Substitutions in a minibinder against a DUF2271 domain-containing protein from Myxococcota

Target sequence: MRNALLLAVMFSASTLASCTVGEVGPLEPGNSDAGGGGGGNPADAAPAGTPDAPGGGGTARLQITATSTPSGGQYAPAHVVAVWVESNGAIVRTIQRWSGARTRHLVAWNLMAGAGDTDAVSGATRNNHNTPLTITWDLRDRAGQIVPDGTYTVRMESTDRNSNTAAQNNQGTFTFVKGPAPQQQTALTNGGFTNVSIDFAP

Starting binder, the first reference: LPAIFKLLDQGFSEEEKEEYKRLYEAHKARRRAAGLSVKDEDEDNEKPPDEDEDRALNRLWEEFMRNRRRQ

Predicted complex (target, then binder):
Amino acid sequence: MRNALLLAVMFSASTLASCTVGEVGPLEPGNSDAGGGGGGNPADAAPAGTPDAPGGGGTARLQITATSTPSGGQYAPAHVVAVWVESNGAIVRTIQRWSGARTRHLVAWNLMAGAGDTDAVSGATRNNHNTPLTITWDLRDRAGQIVPDGTYTVRMESTDRNSNTAAQNNQGTFTFVKGPAPQQQTALTNGGFTNVSIDFAP
Amino acid sequence: LPAIFKLLDQGFSEEEKEEYKRLYEAHKARRRAAGLSVKDEDEDNEKPPDEDEDRALNRLWEEFMRNRRRQ
């Protein structure tokens, strides 16, 4: 099956536990129903407002926004970007990739990516840094299975260069914990990615 | 050696490097047969490549990586 699903349709979802982001409350508006265990979503027949059940499945998601910055190359402000998730030092899945061309210069991504990641194209090469990256992960691995609870690393890589080593590229690293509690981090900066927000909703 | 071979030194087997070299030489041969110039992409090359060749090299790379990742 090609990732022509491109699950690029998949602007899909997520959180890291962090008090440093200021607010703790629920990341979804108003609806902790105690339906724990994910059993009966009682509003299954009622489409709106019901899918924000907590806990490890169904509507859980990771949402990220980030601003990429120039990496010093001749192609600026045009640049390519990859965003992927790792666990225990191995790639779980490429979530989004903006590289209609020049994919070969996303060095760290190319070294990590596996068979299911090749066609994970989310958009064309980006032409400027004015519009934030919007990244949503549905917490599914390349086989479509919801990942277990635990700590995950989101990696981002961008370049406007003819890079052949990862050190030439901007590389951002961010963590979150998938678990029963929502988590939100905001105003992060790492590896040339700025104004990063990470929003996990169980 | 073109700059891309520095990337290949970072976790690719010698067999994989030879496979990419074969594909790269075939790419150059096709461009020459079509009357097009060929320029090795250099890490220090600040000039943009020919846009059509840049796309062709990207397709070559993606095909190579797709095949590698299937193994």

All structures and outcomes here are computed, so every judgment of binding rests on predicted interface scores rather than experiment.

What happens with Q10N in a binder loop and D54W in its third helix?

Result: The mutant scores far below the reference. Q10 lies against target L111 and hydrogen-bonds to the N164 backbone, while D54 forms salt bridges with target R102 and R104. Tryptophan cannot supply that charge, but the mutant has no reliable pose from which to judge either substitution.

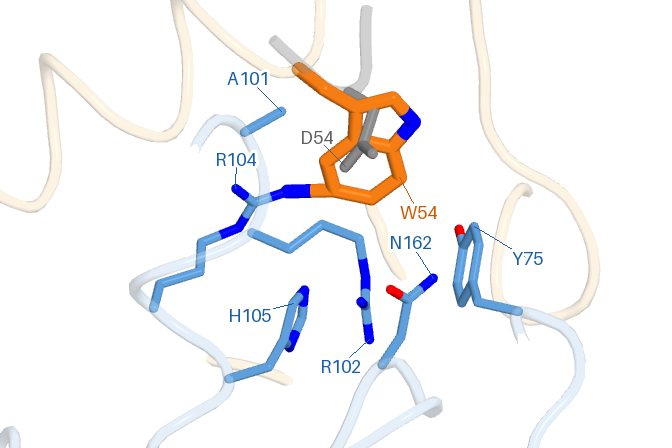
D54W near target R102 and R104, with the old side chain gray, the new one orange and target residues blue. The close-ups each come from a single predicted structure, whose polar contacts are dashed; the text goes by what most predictions agree on, which may be fewer bonds.

How does Q10I fare with R66K in the third helix?

Result: This pair is far inferior by the score. I10 still touches target L111 but cannot hydrogen-bond to N164. K66 stays against target T118 but lacks the arginine's salt bridge to D119. The binder also shifts, and either loss may matter.

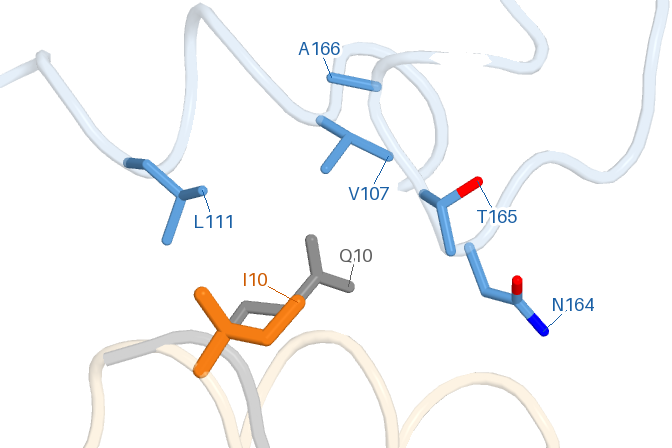
Q10I with target V107, L111 and N164.

And Q10F with D54Q?

Result: The mutant falls far below the reference in score. F10 keeps the contact with target L111 without the bond to N164, and neutral Q54 only grazes target R102 and R104. Hydrogen bonds gained elsewhere apparently do not compensate.

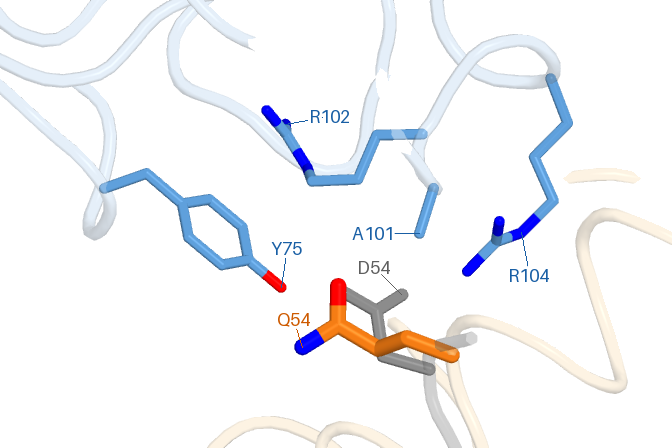
D54Q among target Y75, A101, R102 and R104.

What follows from the loop substitutions E41K and E46D?

Result: The mutant scores below the reference. E41 pairs with target R104, hydrogen-bonds to H105 and touches N162, whereas K41 finds no stable partner. Residue 46 brushes target Q74 in either form. Binder D54 also loses its salt bridge to target R102. A positive charge may be unwelcome near these arginines.

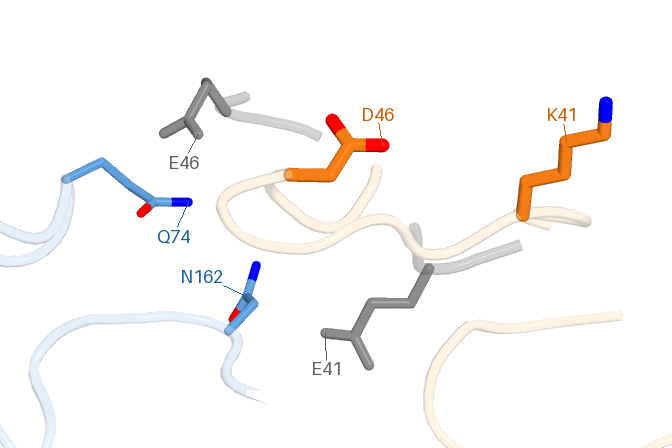
E41K and E46D with target Q74 and N162, the old binder overlaid on the new pose.

How does P48E, in the same loop, compare?

Result: It is inferior by the score. Proline rests against target Y75, while glutamate only skims it, and binder D54 loses its salt bridge to target R102. The rigid ring probably both suits the tyrosine and steadies the loop.

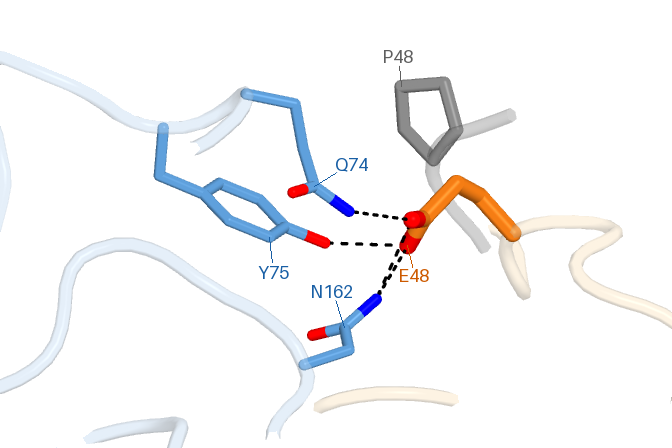
P48E near target Q74, Y75 and N162, the old binder overlaid on the new pose.

What about its neighbor, P49L?

Result: The mutant scores about level with the reference and is not kept. P49 hardly reaches target Y75, whereas L49 hydrogen-bonds to it through its own backbone in a shifted pose. Extra contacts need not improve a prediction.

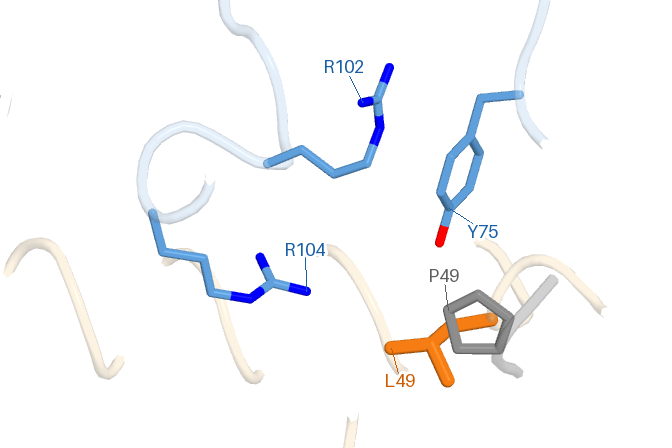
P49L with target Y75, R102 and R104.

What does E41R do together with L57F in the third helix?

Result: The pair scores below the reference. R41 forfeits the salt bridge to target R104, and F57 barely meets that arginine, which L57 lies against. In the shifted pose binder D40 pairs with R104, but binder P48 leaves target Y75 and D54 loses its bridge to target R102. Charge repulsion at 41 is again plausible, though not isolated.

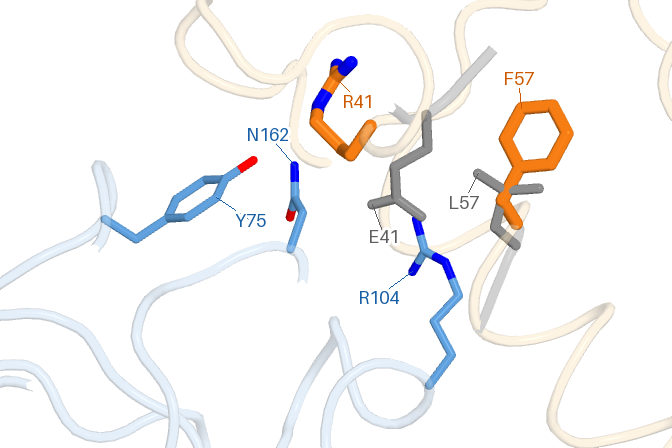
E41R and L57F near target Y75, R104 and N162, the old binder overlaid on the new pose.

What comes of shortening a loop side chain with E43D?

Result: The mutant is superior by the score and becomes the reference. The residue itself does little, grazing target N164 before and N162 after. However, the backbone of binder E46 now hydrogen-bonds to target N162, and P48 gains contact with target R102. The shorter acid may let the loop settle more closely.

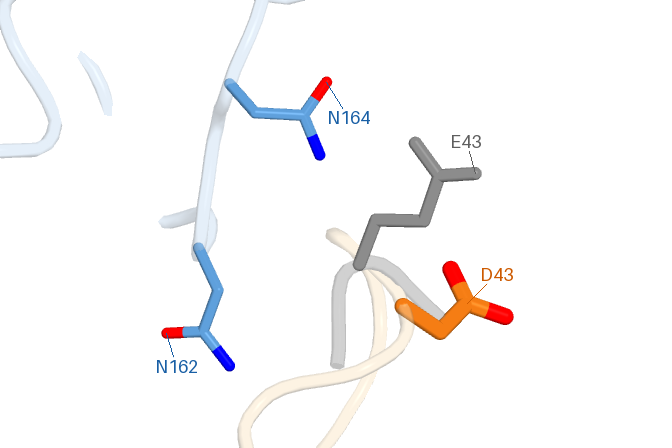
E43D beside target N162 and N164.

On this background, how do D54N and L57N fare?

Result: Together they score below the reference. N54 hydrogen-bonds to target Y75 and R104 but cannot form salt bridges, and N57 has little contact with R104. The binder shifts, with D43 gaining target R161 while D44 loses target Q168 and E46 its bond to N162. Aspartate's shape without its charge may be insufficient at 54.

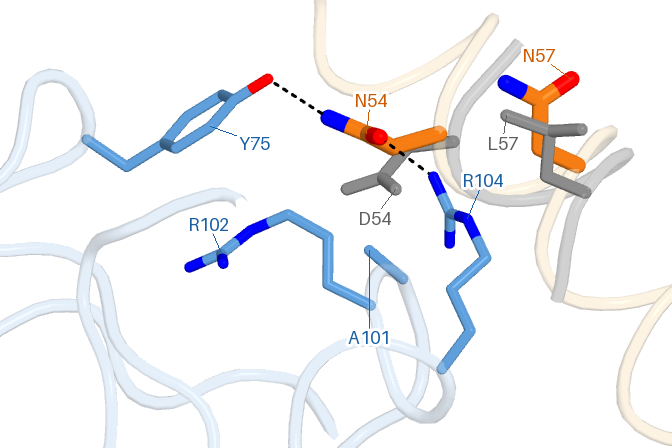
D54N and L57N with target Y75, R102 and R104, the old binder overlaid on the new pose.

What is the effect of N45Q in the loop with R69M in the third helix?

Result: The mutant is inferior by the score. Q45 retains a backbone hydrogen bond to target Q74 but drops the bond to R161. R69 hydrogen-bonds to target N110, A113 and T118, whereas methionine, lacking side-chain donors, merely brushes A115. That lost network is a likely cause, although the loop loses contacts too.

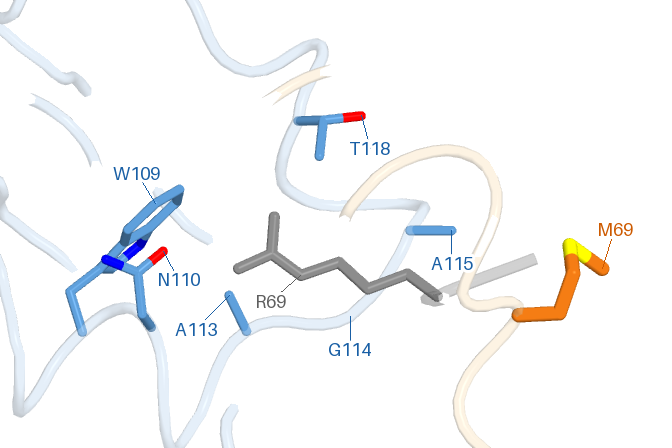
R69M with target N110, A113, A115 and T118.

Where does E41A with L57D land?

Result: It scores above the reference and replaces it. A41 gives up the salt bridge to target R104, and D57 touches that arginine only lightly. Binder N45 gains packing against target R161, and R55 against target A101. The E41 bridge is thus dispensable here. An acid at 57 may suit the positive surroundings, but the contacts do not settle which substitution helps.

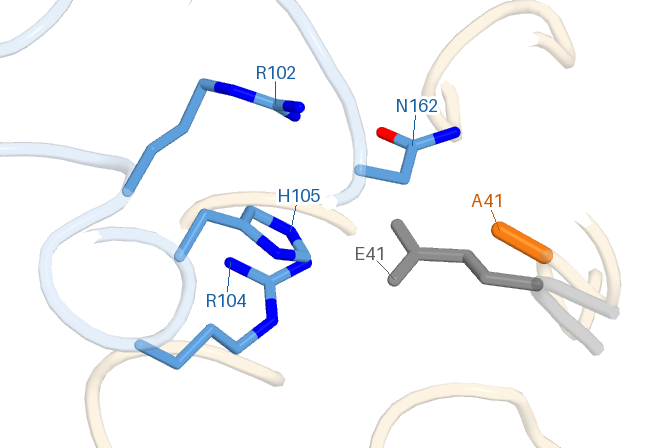
E41A near target R102, R104, H105 and N162.

How does E62S in the third helix compare?

Result: By the score, it is inferior. E62 forms a salt bridge with target R97 and both touches and hydrogen-bonds to T103. Serine only grazes target T118, and is presumably too short, as well as uncharged, to fill this role.

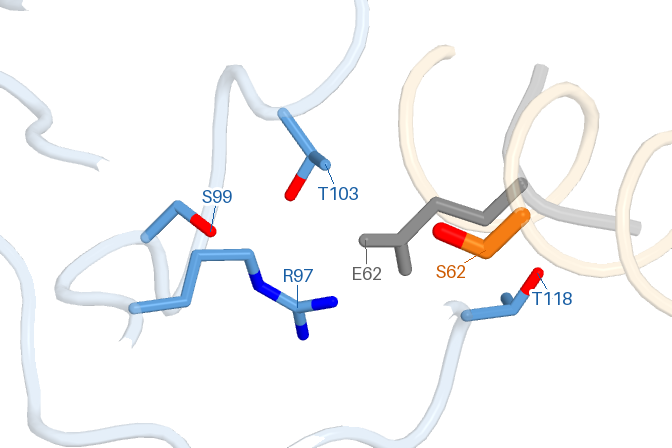
E62S with target R97, T103 and T118.

What happens with N45D in the loop?

Result: The mutant scores below the reference. N45 lies against target R161, but D45 instead makes a backbone hydrogen bond to target Q74. Binder D44 loses its backbone pairing with target N162, and P48 leaves Q74. A nearby arginine does not guarantee that an acid helps, and this one may unsettle an already acidic loop.

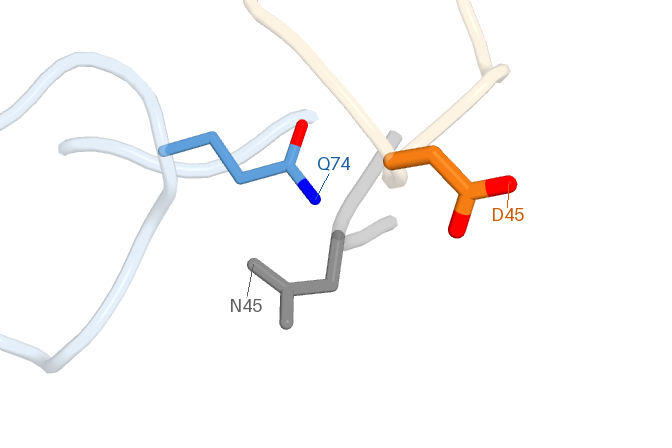
N45D beside target Q74, the old binder overlaid on the new pose.

How does K6L in the first helix fare with D54T?

Result: The pair is far inferior by the score. In the reference, K6 rests on target N164 and D54 bridges target R102 and R104. Threonine removes that charge, but with no trustworthy pose, neither substitution can be singled out.

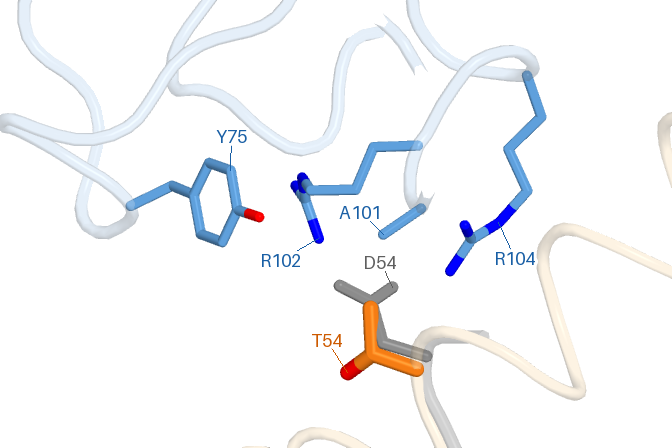
D54T near target R102 and R104, the mutant overlaid on the earlier design's pose.

What do R55K and N58D, both in the third helix, produce?

Result: The mutant scores far below the reference. K55 has less contact with target A101 than R55 does. D58 preserves the asparagine's hydrogen bonds to target T103 and R104 and even adds a salt bridge to R104, so its own contacts do not explain the fall. The pose shifts, however, and binder R69 loses its bonds to target N110.

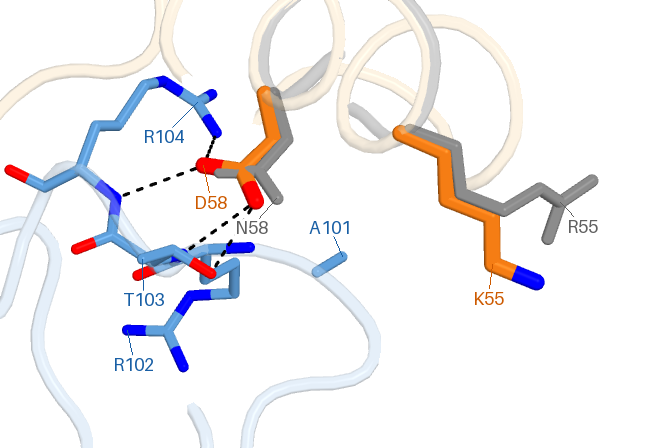
N58D and R55K with target A101, R102, T103 and R104, the old binder overlaid on the new pose.

The best design carries E41A, E43D and L57D, scores far above the start and has a confidently predicted interface.

Its sequence: LPAIFKLLDQGFSEEEKEEYKRLYEAHKARRRAAGLSVKDADDDNEKPPDEDEDRADNRLWEEFMRNRRRQ

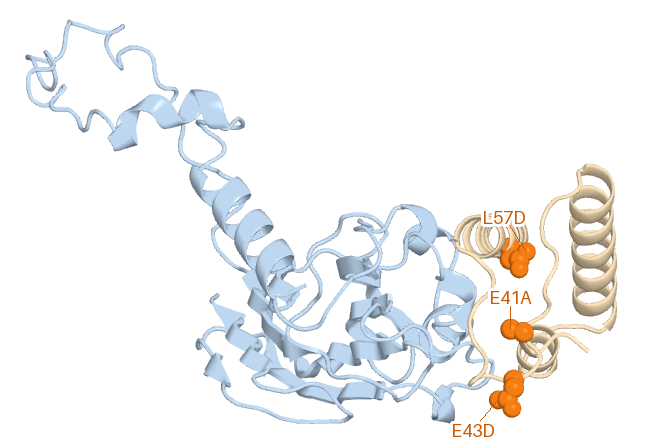
The final complex, with the target pale blue, the binder pale orange and side chains that differ from the start as orange spheres.

The predictions favor a third helix with acids facing target arginines: D54 for R102 and R104, and E62 for R97. Binder N58 and W61 hydrogen-bond to target T103 and N110 respectively, and R69 supplies donors to target N110 and A113. Nearer the binder's N-terminus, nonpolar L7 meets target V107, and Q10 combines packing on target L111 with a bond to N164. In the long loop, the predictions favor D43, neutral N45 against target R161 and P48 against target Y75, with D44 pairing with target R161 and N162. A41 and D57 are favored as a pair.

They argue against a positive charge at 41, removing the acid at 54, and replacing Q10, N58 or R69, though that evidence comes from double mutants. E62S, P48E and N45D are each disfavored alone, so acids are predicted to help only at particular positions on this arginine-rich surface.